Binder mutations against holo-[acyl-carrier-protein] synthase

The target was holo-[acyl-carrier-protein] synthase from Mollicutes.

Target sequence: MINNVGIDIVENKRIKLKKEFIIKVLSTNEIQTFNTKTKKQKKEFLAGRWAVKEAIIKTLDQAISMNKIDIEYVNQKPVIQNKELQNILISISHEKKYAIGIALKQSDNK

Starting minibinder sequence: SEITPKSLLRFFEAALAAVPPSPRTRDLRRRLRAAIAYIRELRDAGLPLSDARVERILSIMQSEPQ

All structures and mutation effects described here came from computational prediction, and none was measured.

1. The first mutant was L28F/S63V. Binder L28, in helix 2, lay against the target's E95 and I100, while loop residue S63 hydrogen-bonded to the backbone of target I92 and H94. The modelled interaction got much weaker than in the starting design, and the binder could not be placed reliably. The ring may have crowded its site, or valine may have disrupted the loop's hydrogen bonds.

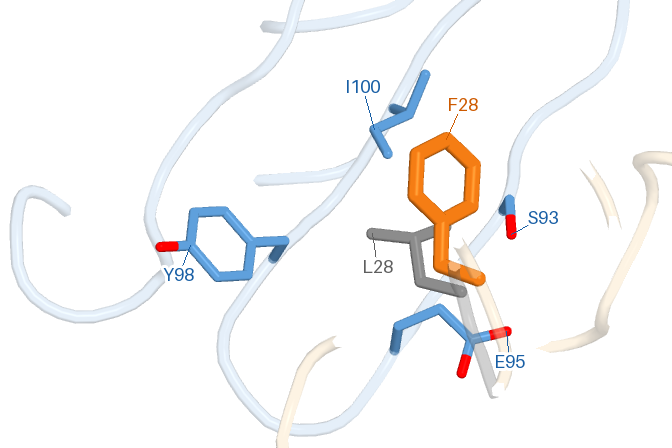
L28F near target S93, E95, Y98 and I100, with the old side chain in gray, the new one in orange and target residues in blue. Here and below, any dashes link polar atoms that lie close in one sampled model; some don't hold up in repeat predictions, and the text doesn't count them.

2. L8F/A18P changed helix 1, where L8 rested on target V5 and A18 only grazed target I9. The predicted effect was strongly negative, leaving no dependable structure. Proline lacks the amide hydrogen that a helix normally needs, and phenylalanine is bulkier than leucine, so either could have been responsible.

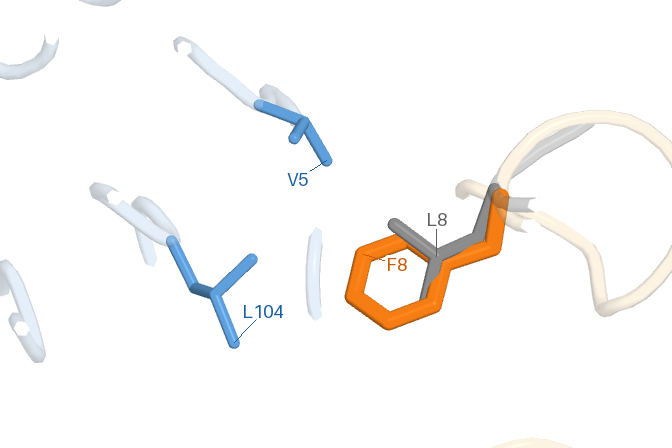
L8F beside target V5 and L104.

3. Q62Y replaced a loop glutamine that touched target P78 and hydrogen-bonded to target S91 and the backbone of I92. The modelled interaction weakened, and the binding arrangement became uncertain. A rigid ring probably could not reproduce the bonds that the flexible amide made along this target strand.

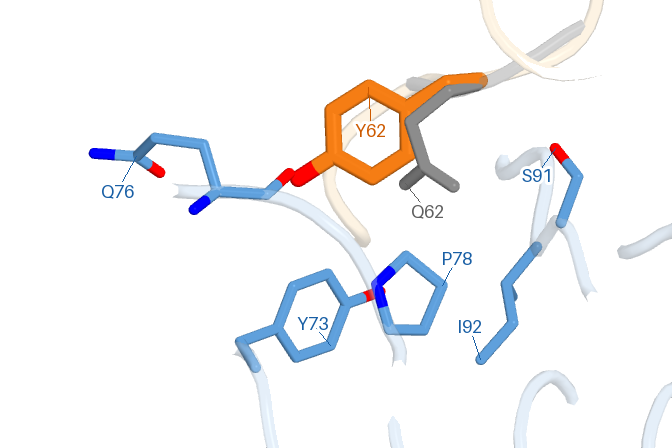
Q62Y, laid onto the earlier design's pose, among target Y73, Q76, P78, S91 and I92.

4. In R24K/L58A, the original loop arginine leaned on target K97, and L58 in helix 3 covered target L89, I90, S91 and L104. The predicted effect was negative. No trustworthy complex emerged. Since lysine kept the positive charge, the loss of leucine's hydrophobic bulk seemed the likelier cause, though it was not isolated.

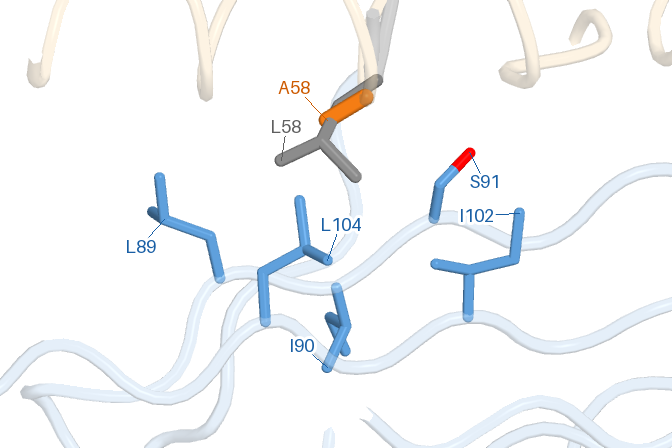
L58A facing target L89, I90, S91, I102 and L104.

5. F12I/Q66H altered a helix 1 ring seated on target I7 and I102, along with the last binder residue, which met target K37, F45 and H94. This pair made the modelled interaction far weaker and left the binder's position unresolved. Isoleucine may have underfilled the hydrophobic site, although histidine could also have fitted poorly at the tail.

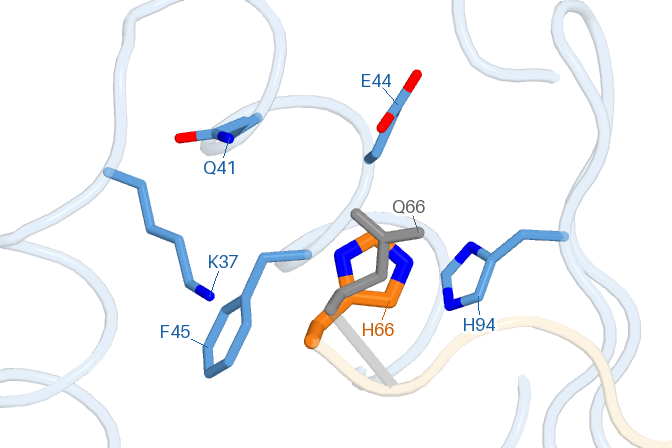
Q66H near target K37, Q41, E44, F45 and H94.

6. A15S/S50T involved A15 in helix 1, which brushed target I7 and I9, and S50, a loop residue with no consistent target partner. The predicted effect was positive, and this mutant became the best design so far. S15 stayed in light contact and also reached target I100, while T50 still had no regular partner. These small differences did not explain the gain.

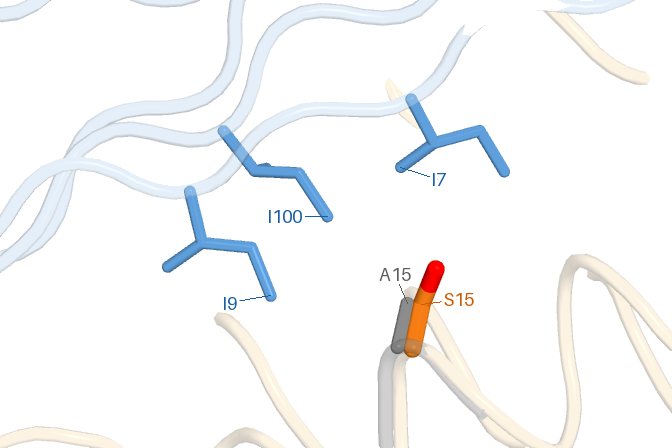
A15S beside target I7, I9 and I100.

7. With A15S/S50T carried forward, the next mutant was L58I/Q62N. L58 sat on the target strands at L89, I90, S91 and L104, and Q62 reached target P78 and the backbone of I92. The modelled interaction became much weaker, with no reliable placement. Both mutations preserved chemical character, so geometry may have mattered: isoleucine branches closer to the backbone, and asparagine has a shorter reach.

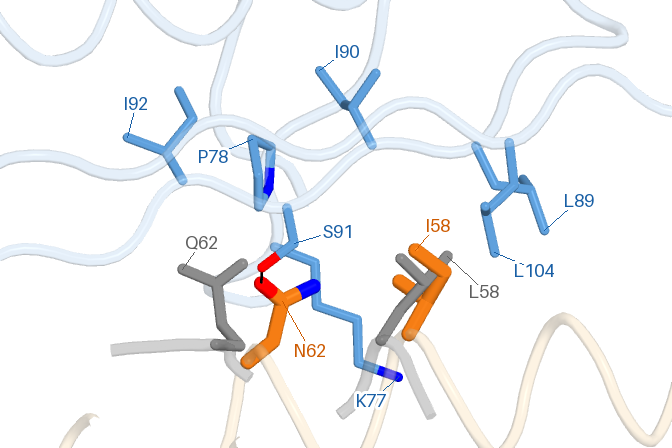
L58I/Q62N among target P78, L89, I90, S91, I92 and L104.

8. E2D/L28Y shortened an acidic residue lying against target M1 and replaced the leucine on target E95 and I100. A large negative effect was predicted, and the complex was poorly defined. Together with mutant 1, this suggested that position 28 had little room for a ring, although each ring came with a second mutation.

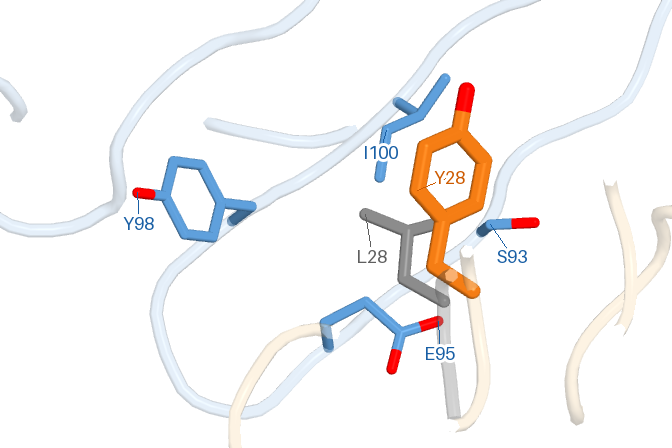
L28Y near target S93, E95, Y98 and I100.

9. L8A/E55D trimmed the leucine on target V5 and a helix 3 glutamate that only skimmed target L89. The modelled interaction weakened sharply, and no convincing arrangement remained. With both alanine and phenylalanine appearing in weaker mutants, position 8 may have needed leucine's size and shape. Aspartate's lower helix propensity could also have contributed.

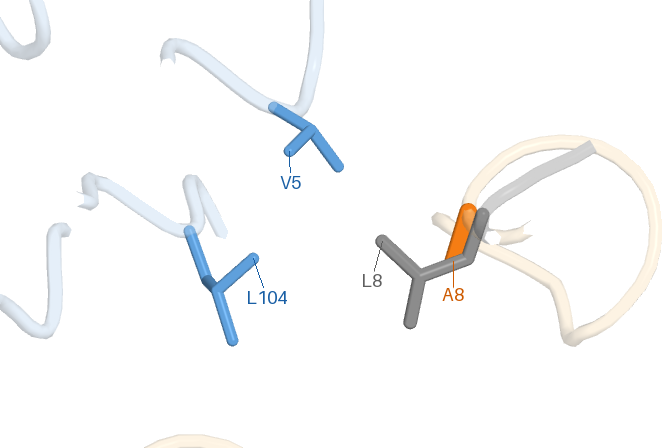
L8A beside target V5 and L104.

10. V54A reduced a helix 3 side chain that contacted target I2 and L104. The modelled interaction got much stronger, making this the best design so far. A54 kept the I2 contact and gave up L104. Nearby, binder L49 now rested on target I2, while binder D51 hydrogen-bonded to the backbone of target M1 and lay against Q106. The smaller, more helix-friendly residue probably let this end of the helix settle closer to the target.

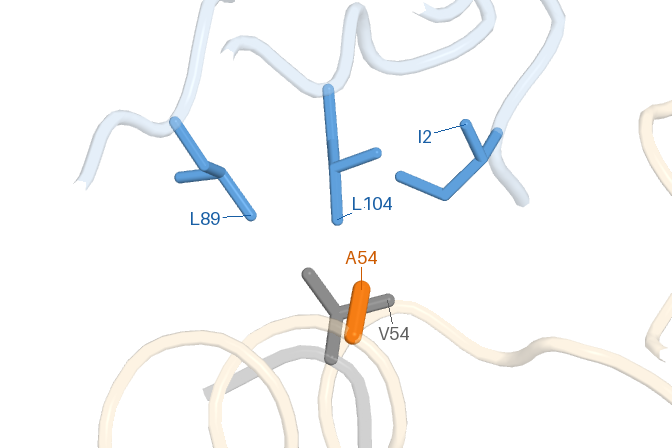
V54A among target I2, L89 and L104.

11. L58Y was made on the design carrying A15S/S50T/V54A, in which L58 touched target L89, I90, S91, I102 and L104. The predicted effect was strongly negative, and the binder's placement was unreliable. Tyrosine was probably too large and too polar at its tip for this mostly hydrophobic site. Because it came alone, it gave direct evidence that the position was sensitive.

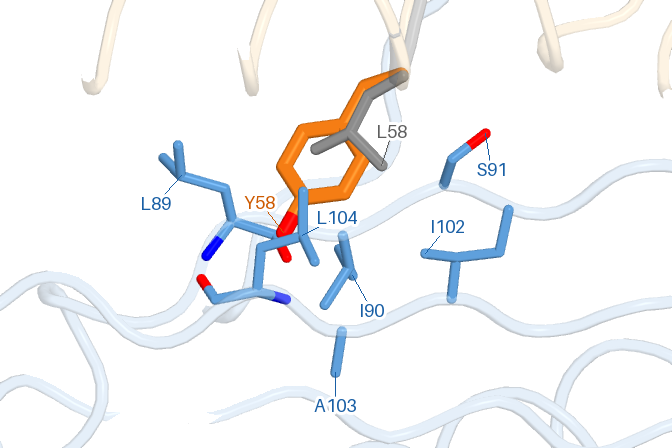
L58Y, laid onto the earlier design's pose, against target L89, I90, S91, I102 and L104.

12. R31Y/L58F changed the same leucine and a helix 2 arginine, which formed a salt bridge with target E95 and hydrogen-bonded to S93 and the backbone of H94. The modelled interaction was far weaker. Y31 touched E95 but lost those polar bonds. F58 retained leucine's packing partners, yet binder D51 lost contacts with target M1 and Q106, and binder Q62 left target P78. Losing the charge pair and displacing helix 3 were both plausible causes.

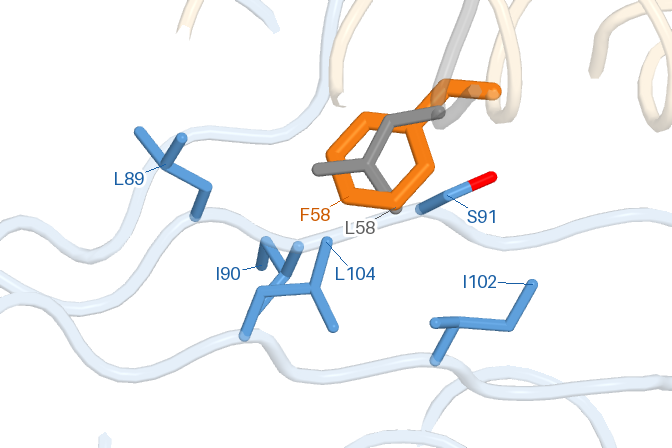
L58F against target L89, I90, S91, I102 and L104.

13. V19L/A54R enlarged a loop valine in slight contact with target I9 and I100, and the alanine on target I2. The predicted effect was large and negative. L19 pressed on I9, while R54 left I2 for target L104 and the backbone of K105. Binder E2 and I3 lost their contacts with target M1 and N3, respectively. Arginine may have pushed this region out of place, consistent with a preference for a small residue at 54.

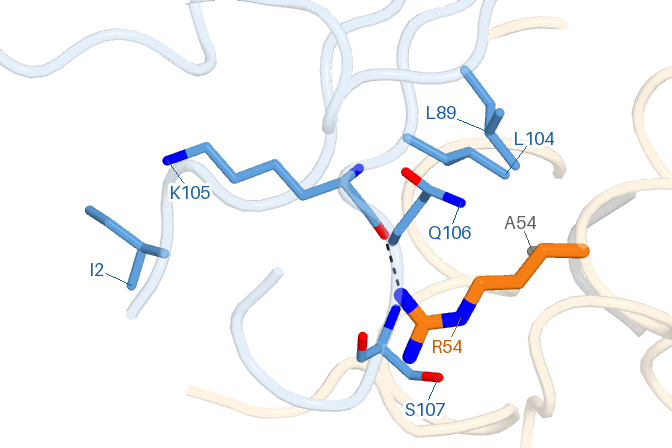
A54R among target I2, L89, L104, K105, Q106 and S107.

14. L8M/L32F replaced the leucines resting on target V5 and, from helix 2, on target I100. The modelled interaction got considerably weaker. M8 kept V5 and added target L104, and F32 stayed on I100, but binder L28 and R31 lost their hydrogen bonds to the target's S93–E95 stretch. The ring may have shifted helix 2, although methionine's share remained unknown.

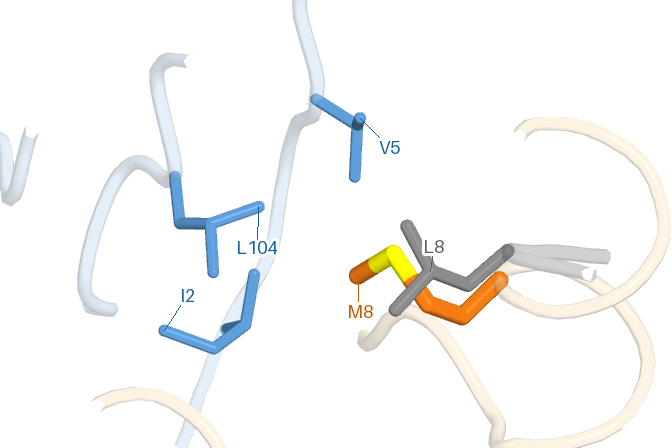
L8M near target I2, V5 and L104.

15. R24L/P48Q changed two loop residues. R24 touched target K97 and sat close to the positive charges of both K96 and K97, whereas P48 had no stable target contact. The modelled interaction was essentially unchanged, and the mutations were not kept. L24 lay along both lysines, but removing the like-charge pairing brought no net gain. This apparent tolerance at 24 supported L58A as the main problem in mutant 4.

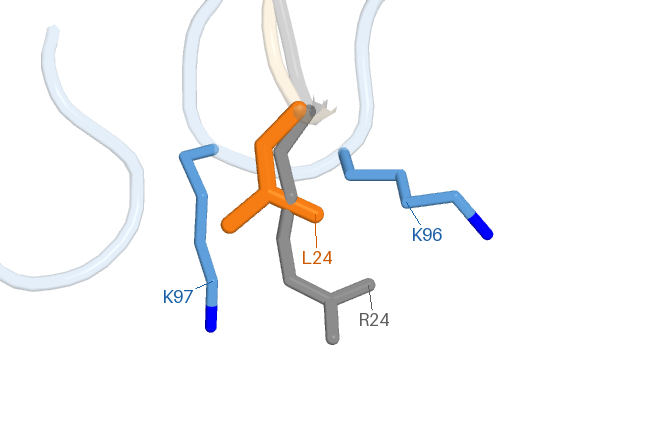
R24L beside target K96 and K97.

16. L49E put an acidic residue in place of the loop leucine that rested on target I2. The predicted effect was strongly negative, with no credible complex. A carboxylate is costly to bury against isoleucine, so this single mutation suggested that the hydrophobic contact gained with V54A mattered.

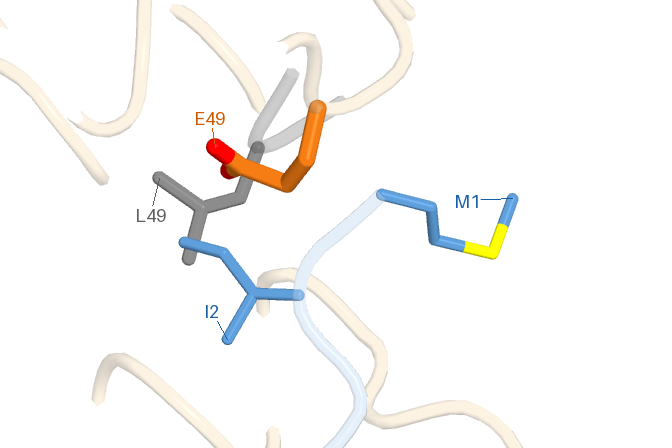
L49E near target M1 and I2.

17. F11R/Q66N replaced a helix 1 ring on target V5 and the terminal glutamine, which touched target H94 and hydrogen-bonded through its backbone to K37. The modelled interaction strengthened, and this became the best design so far. R11 only skirted target V5, G6 and I7. N66 kept its predecessor's contacts, hydrogen-bonded to H94 and rested on target F45, although binder R31 and L58 lost hydrogen bonds to target S93 and S91, respectively. The shorter amide may have fitted the tail site better, but neither mutation was tested alone.

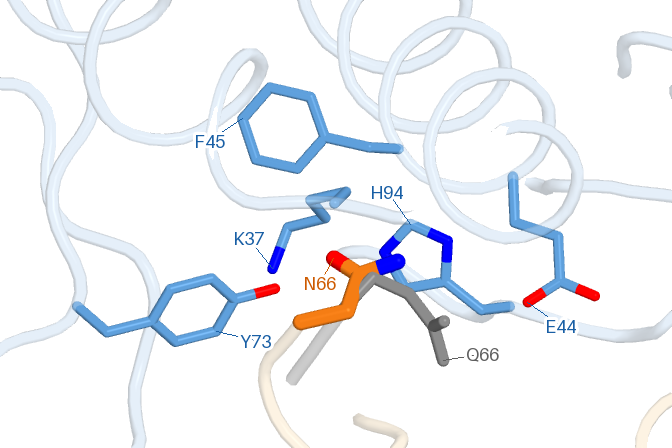
Q66N among target K37, E44, F45, Y73 and H94.

18. I3L was added to the design that now included F11R/Q66N. Binder I3 made a backbone hydrogen bond with target I2 and lay along I2, N3, N4 and V5. The predicted effect was neutral, so isoleucine stayed. L3 preserved that bond and the same partners apart from N4. Elsewhere, binder L49 gained a backbone bond to target I2 and binder N66 left target F45. Either aliphatic side chain appeared adequate here.

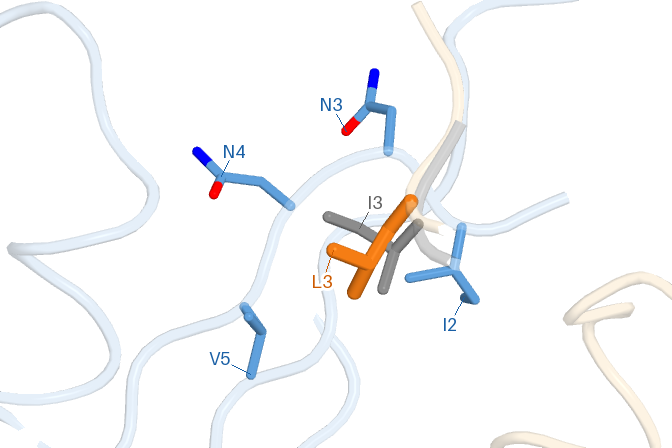
I3L along target I2, N3, N4 and V5.

The best design overall was mutant 17, carrying F11R/A15S/S50T/V54A/Q66N. Its interface was predicted with confidence, and its modelled interaction was much stronger than the starting design's.

Final sequence: SEITPKSLLRRFEASLAAVPPSPRTRDLRRRLRAAIAYIRELRDAGLPLTDARAERILSIMQSEPN

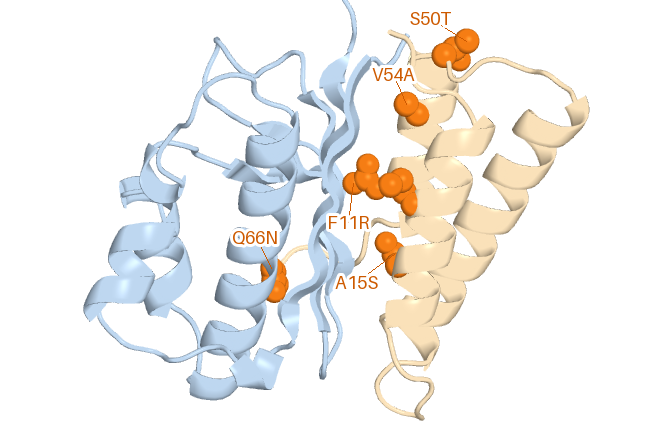
The final complex, with the target in pale blue, the binder in pale orange and side chains that differ from the start as orange spheres.

The predictions favored closely fitted hydrophobic side chains over the target's strands and N-terminus. The clearest preferences were for leucine at binder position 58, over target L89, I102 and L104, and for a hydrophobic residue at 49 and a small one at 54, both beside target I2. Binder position 3 accepted isoleucine or leucine. Paired mutations gave less certain support for keeping binder L8 on target V5, F12 on I7 and I102, and L28 and L32 on I100.

Around that core, the favored design used polar groups with the right reach: binder R31 paired with target E95, D51 bonded to M1 and Q106, Q62 and S63 followed the backbone around I92, and N66 met H94. The predictions argued against tyrosine at binder position 58 or 62 and an acidic residue at 49, and more tentatively against rings at 28, 31 and 32 or a long side chain at 54. Added bulk generally accompanied weaker modelled binding, while the only mutation predicted to help on its own made a side chain smaller.